# Designing a minibinder against a Streptomyces dehydrogenase

An arginine stands out on the exposed edge of a β-strand, a charged landmark between largely hydrophobic helices. It belongs to our target, a Streptomyces short-chain dehydrogenase/reductase (SDR), possibly just one domain of it. The structures here are computed models, so every effect on binding is a prediction rather than a measurement.

Target sequence: MGIASHRGSHGSAVGAATRGALLAMLPSLALELAPRRIRVDTVSPGATETPLFDKLGIPRSGRDAMRTKIPFERFGSSQEVAEVVAFLASDAAGYVTGQDVAVAGGYGLRA

Starting binder, 76 residues: MEVEEVEYEGSGPVAVIDPYNDKNKATVIEDLEGDPAVKVKRPENFDKFSEEQKKAAKRAIKLMKETVKLVQKLFQ

This is the structural model for those sequences.
Amino acid sequence: MGIASHRGSHGSAVGAATRGALLAMLPSLALELAPRRIRVDTVSPGATETPLFDKLGIPRSGRDAMRTKIPFERFGSSQEVAEVVAFLASDAAGYVTGQDVAVAGGYGLRA
Amino acid sequence: MEVEEVEYEGSGPVAVIDPYNDKNKATVIEDLEGDPAVKVKRPENFDKFSEEQKKAAKRAIKLMKETVKLVQKLFQ
């Protein structure tokens, strides 16, 4: 899950718990909002390229180790996340609701 | 909404809440971790929520934000 610099703990357990909570509550929220003709979805970003790697002094070996945990073997970009957000906000997503979309290159799918 | 109307800074999860009918969409895009991770260039689309829809959307955002905060607090 996200590695934003200004948030508290950033671990796989925190990310998994956060996404799990959203996955659990979204169906109920979507059902409550549907009579008011409101869709609700979330986007859960995985590891993205960030200038923060340099500011935190994370060496190349540490970044390489992080990438090996991602099935796509690369970080995502902020633009890739923004495109999914824009899609969910568009008319093309008009029949989508109650969904959390992980934009994570497959991170989190391993057993 | 068009892709260039959204900027994401790589922060945590983002909620997208959108009233739907054929052409009268208004979108709330909310960073669930407290600081805006997403900027939207859309002043006219936001104004199309009815008062009832705004109330319901704000309640949903509050519940999601409080849930995310609670989970993060438990892992500190």

The binder's second strand pairs with the target's strand from R37 to V43. Its other strands cover the target helix bearing V85 and A89, while its own helix lies against target L22, M25 and L29. Each step makes substitutions in the incumbent, the best binder so far, and is compared with it.

## The strand edge and a nearby loop

Problem 1. How would you describe the predicted impact of D18→W/T27→Y on binding?

Solution. Negligible, most likely. On the second strand, tryptophan gives up the salt bridge from D18 to target R39, but keeps the backbone hydrogen bond and reaches target A89 and S90. On the third, tyrosine loses the hold that T27 has on A89. Gains and losses may cancel, and the incumbent stays.

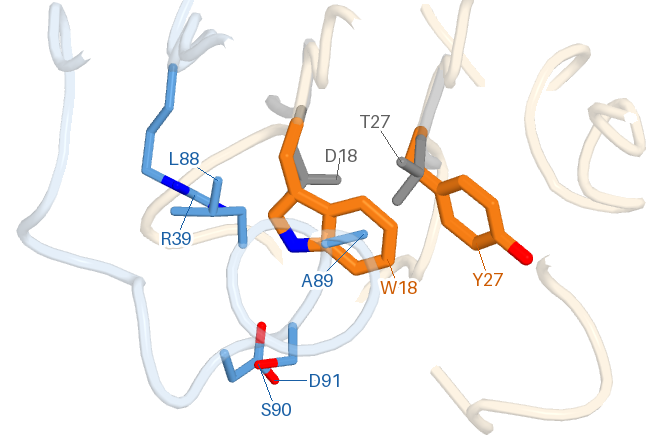
D18→W/T27→Y near target R39, A89 and S90, with old side chains gray, new ones orange and target residues blue. Dashes in these pictures mark polar contacts in a single prediction; some don't hold up in repeat predictions, and the text doesn't count them.

Problem 2. Say we engineer E33→D into the binder. Is the prediction a gain, a loss or no real change?

Solution. No real change. This loop residue keeps its charge and has no lasting target contact at either length. Binder M64 picks up target V40, but the variant does not displace the incumbent.

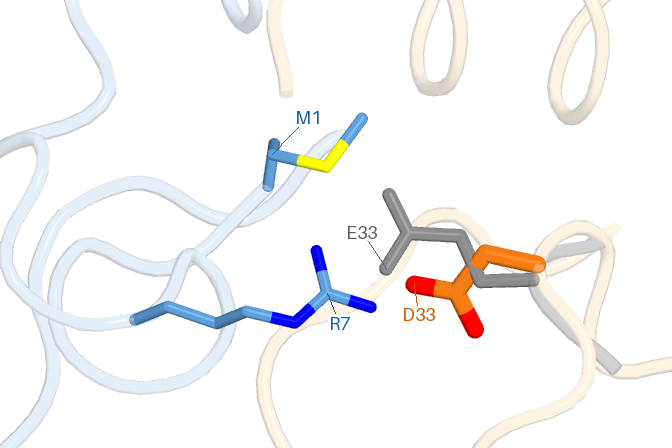
E33→D with target M1 and R7.

## The helix and the loops

Problem 3. Is A60→E expected to increase affinity for the target?

Solution. No; a large decrease is expected. A60, on the binder's helix, grazes target L29 and L33. With glutamate, no reliable bound arrangement emerges. A longer, charged side chain probably cannot be accommodated beside those leucines, where it would have to shed water with no countercharge.

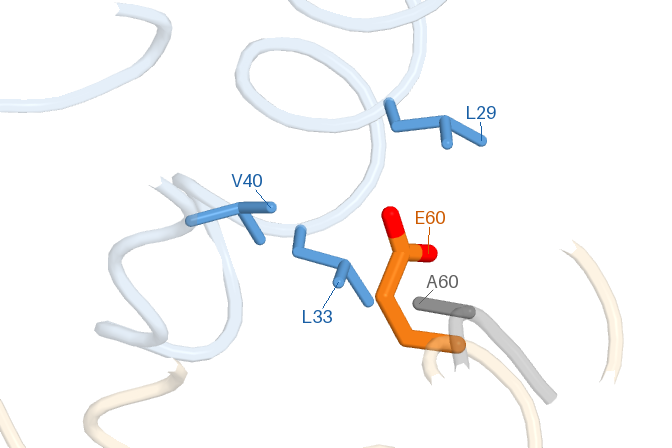
A60→E with target L29, L33 and V40.

Problem 4. Does G10→V reduce predicted binding?

Solution. Yes, it reduces it. Both residues only brush target T48, but binder M1, V3 and V6 lose contacts with target A89, E83 and V85, respectively. Glycine permits backbone angles that valine resists, so the substitution may reshape this loop and displace the segment before it.

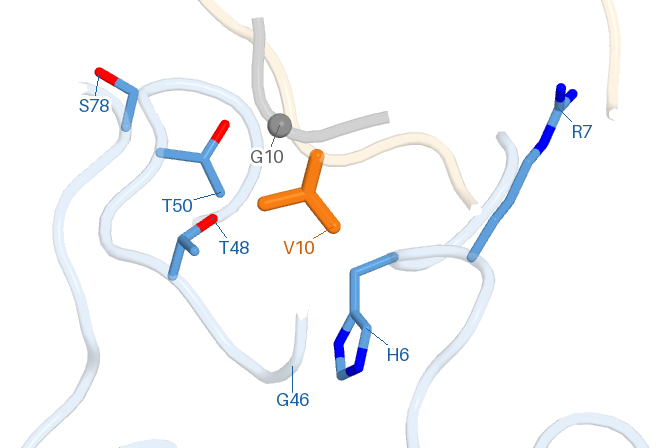
G10→V with target G46, T48 and T50.

Problem 5. Where does the M64→F variant stand relative to the incumbent in modelled binding?

Solution. Behind it. The ring keeps methionine's contacts with target L22, M25 and L29 and adds V40. However, binder P13 loses target L22, and binder M1 and V3 lose their contacts too. A rigid ring on the helix may shift the whole binder where flexible methionine adapts.

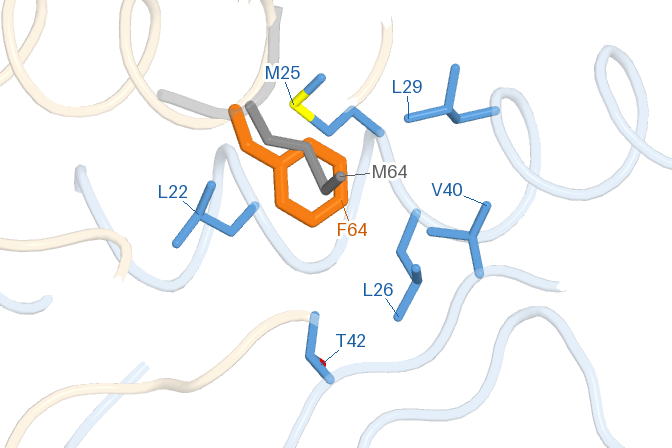
M64→F with target L22, M25, L29 and V40.

Problem 6. What is the predicted impact of F49→L on binding?

Solution. Positive, most likely, and this variant becomes the incumbent. Neither side chain in this binder loop contacts the target consistently. Binder M64 gains target V40, but that also happens in step 2 without benefit, so the contacts leave the improvement unexplained.

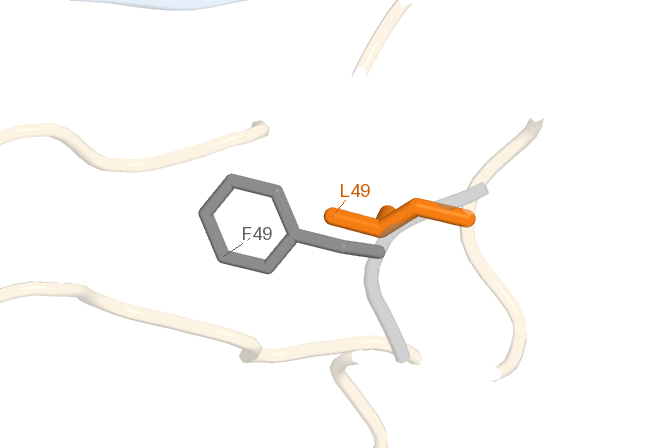
F49→L, with no target residue close enough to draw.

Problem 7. Suppose we introduce G12→D. Should we expect a gain, a loss or no real change?

Solution. A large loss is predicted. G12 lies just before the binder's second strand, lightly touching target P45. The aspartate variant cannot be placed on the target with confidence. The loop may lack room for a charged side chain, or need glycine's flexibility.

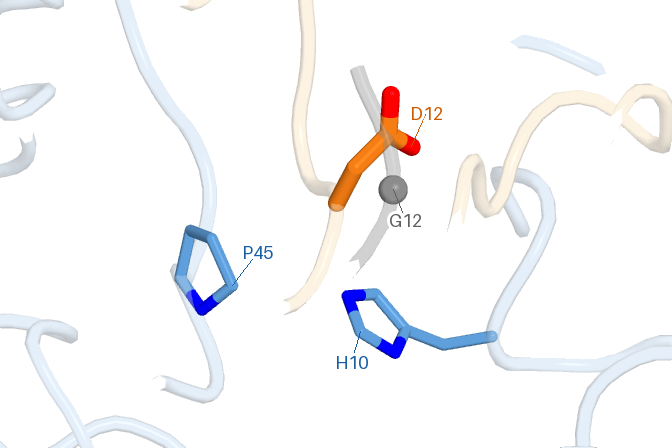
G12→D with target H10 and P45.

## The paired strand

Problem 8. Is Y20→F/A26→T expected to raise affinity?

Solution. No; a decrease is expected. Phenylalanine preserves tyrosine's backbone hydrogen bond to target R37 and its contacts with R37, I38 and R39. Position 26, on the binder's third strand, stays off the interface. The contacts do not explain the loss, and either substitution could be responsible.

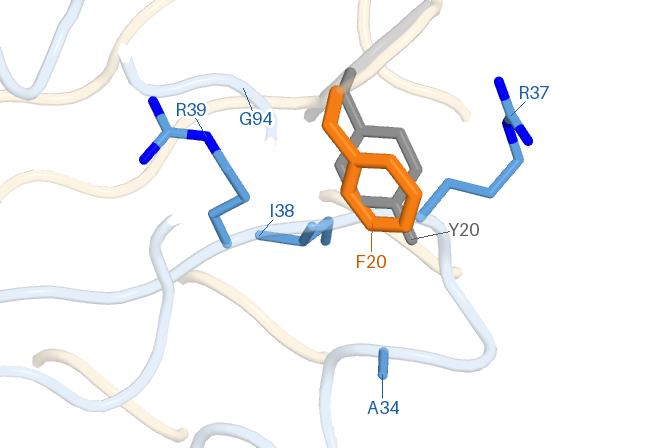
Y20→F with target R37, I38 and R39.

Problem 9. Does D18→E/Y20→F weaken binding in the model?

Solution. Yes, it weakens it. Glutamate keeps the salt bridge to target R39 and reaches A89 and the S90 backbone, but brings its negative charge near target D91. F20 adds target A34, while binder M64 and V71 lose target V40 and T18. Repulsion may contribute. Y20→F also falls under suspicion, being shared with step 8, but neither step isolates it.

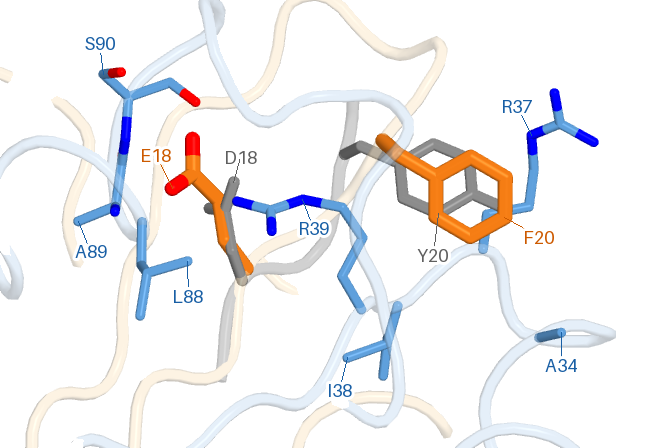
D18→E/Y20→F with target R37, R39, A89 and S90.

Problem 10. Where does A15→F/T27→S stand against the incumbent in predicted binding?

Solution. Far behind. On the paired strand, A15 only skims target D41 and T42, whereas phenylalanine presses against L22 and T42. S27 keeps its contact with target A89 and adds a hydrogen bond to that residue's backbone. Contacts shift elsewhere, with binder L32 losing target L22 and binder V6 losing target V85. The ring may be wedging into a tight space, though the serine could share the blame.

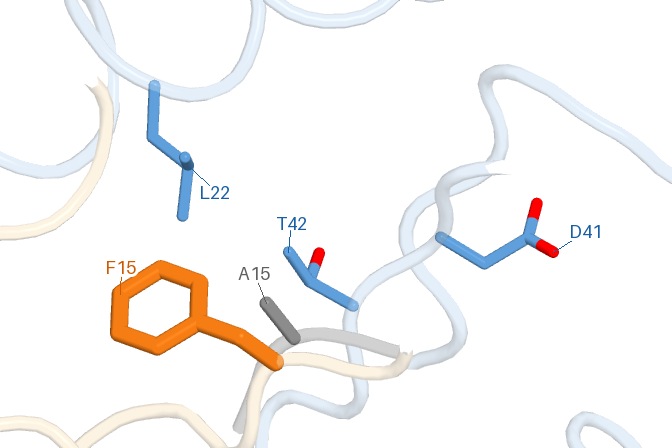
A15→F with target L22, D41 and T42.

Problem 11. How would you describe the modelled effect of P19→I on binding?

Solution. Positive, most likely, and the substitution is carried forward. Both residues rest against target I38, so no new partner accounts for the gain. Proline lacks a backbone NH and fits poorly in strands, whereas β-branched isoleucine favors them and may steady the pairing.

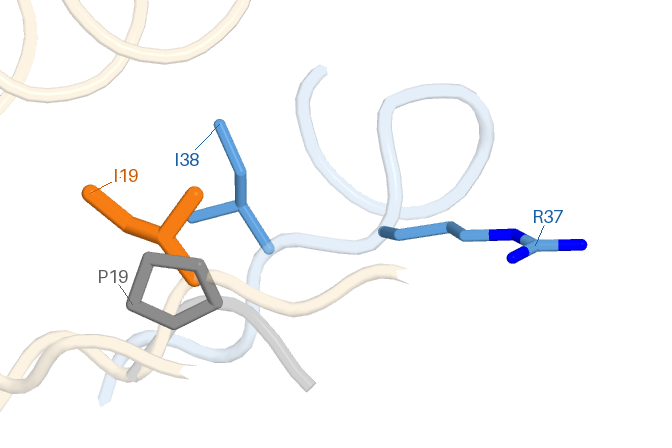
P19→I with target R37 and I38.

## The hydrophobic faces

Problem 12. Say we build E2→V/V68→N into the binder. Is a gain, a loss or no real change predicted?

Solution. A loss. V68, on the binder's helix, sits against target T18 and L22; asparagine loses L22 and only grazes T18. Near the binder's N-terminus, valine loses the faint contact of E2 with target A86. A polar amide on a hydrophobic face is the likelier cause, although it is not tested alone.

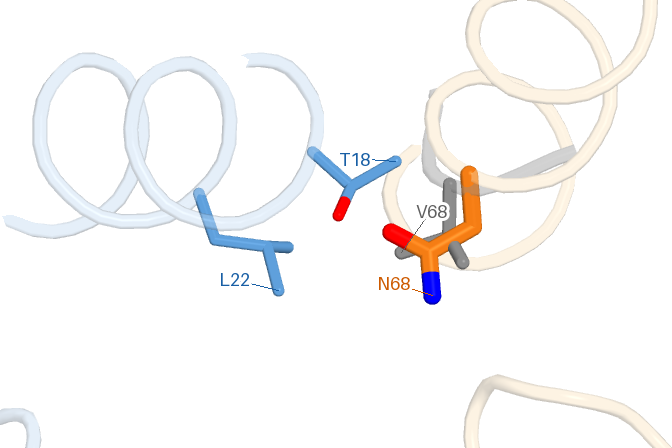
V68→N with target T18 and L22.

Problem 13. Is V16→L expected to increase affinity?

Solution. No; a decrease is expected. Leucine keeps valine's backbone hydrogen bond to target D41 and its contacts with L88 and A89, and adds T42 and V85. More contact need not mean a better fit: leucine lacks valine's β-branch and may suit this strand less well.

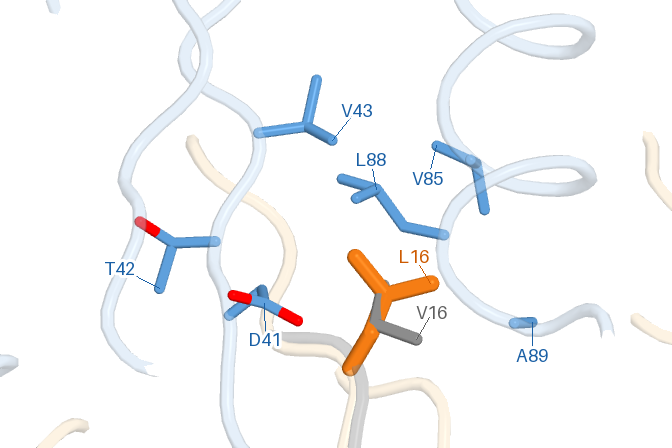
V16→L with target D41, T42, V85, L88 and A89.

Problem 14. Does V16→I/E44→P reduce predicted binding?

Solution. No, it increases it, giving a new incumbent. Isoleucine reaches the same target residues as leucine but retains the β-branch. Binder G10 also gains a backbone hydrogen bond to target T48, and binder V14 and L63 gain target V85 and M25. Position 44 stays clear of the target, though proline could stiffen its loop. Neither substitution can take sole credit.

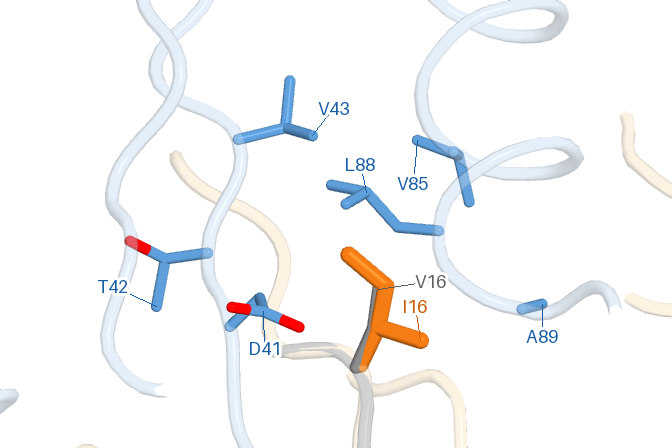
V16→I with target D41, T42, V85, L88 and A89.

## Around the rim

Problem 15. Where does N21→D stand relative to the incumbent in computed binding?

Solution. Level with it, so the incumbent stays. An acid near target R37 might seem attractive, but this loop residue only brushes the arginine in either form, and no salt bridge appears.

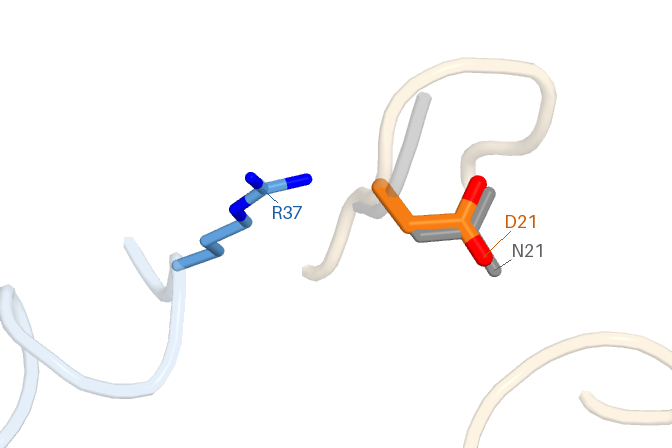
N21→D with target R37.

Problem 16. What impact on binding would you predict for E2→Q?

Solution. Negligible, most likely. Glutamine, like glutamate, makes only glancing contact with target A86, so the charge seems unimportant. Binder G10 loses its hydrogen bond to target T48 at no evident cost. The incumbent is retained.

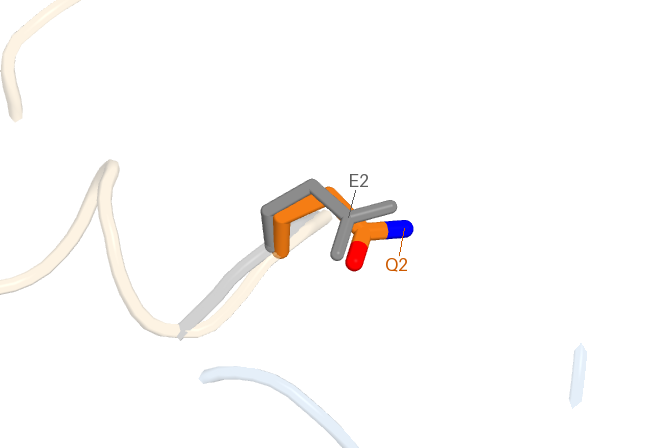
E2→Q, with no target residue near enough to show.

Problem 17. Suppose we make L32→P/A60→D. Does the model give a gain, a loss or no real change?

Solution. A large loss. In the incumbent, binder L32 meets target L22 from a loop, and A60 meets target L29 from the helix. The variant has no trustworthy placement on the target. An acid at position 60 echoes step 3 and could be enough, but proline also removes the leucine side chain and may distort the loop.

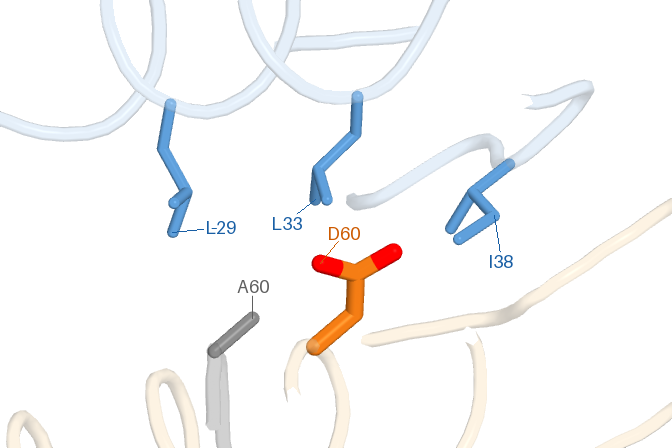
A60→D near target L29, L33 and I38, with the variant laid onto the earlier design's pose.

Problem 18. Is I29→T expected to strengthen binding?

Solution. No; a decrease is expected. I29, on the third strand, covers target V85, which the smaller, polar threonine scarcely reaches. Despite new contacts elsewhere, binder M1 and V3 come away from the same target helix. The hydrophobic bulk of isoleucine probably helps seat this side of the binder.

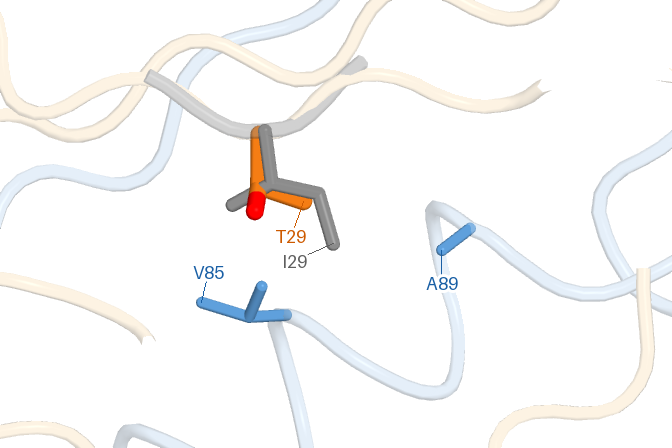
I29→T with target V85 and A89.

## What this target wants

The best design carries V16→I/P19→I/E44→P/F49→L. It is predicted to bind far better than the starting binder, and its interface is modelled with confidence.

Final sequence: MEVEEVEYEGSGPVAIIDIYNDKNKATVIEDLEGDPAVKVKRPPNFDKLSEEQKKAAKRAIKLMKETVKLVQKLFQ

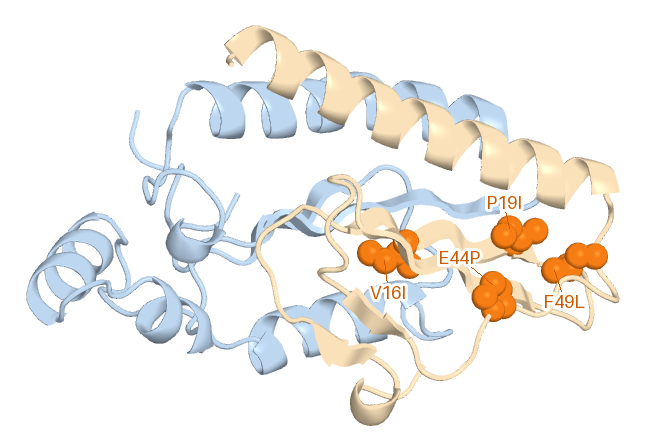
The final complex, with the target pale blue, the binder pale orange and side chains that differ from the start as orange spheres.

The predictions favor a strand whose backbone pairs binder V14, I16, D18 and Y20 with target V43, D41, R39 and R37. β-branched hydrophobic residues suit positions 16 and 19. Binder D18 forms a salt bridge with target R39, though tryptophan is tolerated there alongside T27→Y. Tyrosine remains the safer choice at position 20.

On either side, the models favor well-fitted hydrophobic side chains: binder I29 against target V85, flexible M64 against target L22, M25 and L29, and V68 against target T18 and L22. Peripheral binder positions 2, 21 and 33 accept conservative substitutions, while positions 44 and 49 suggest that residues away from the target also deserve attention.

Tight spots appear to need small residues, with glycine at binder positions 10 and 12 and alanine at 60 and probably 15. The predictions argue against acids at 12 or 60, polar replacements on the hydrophobic faces, and bulk that adds local contacts while unseating the rest of the binder.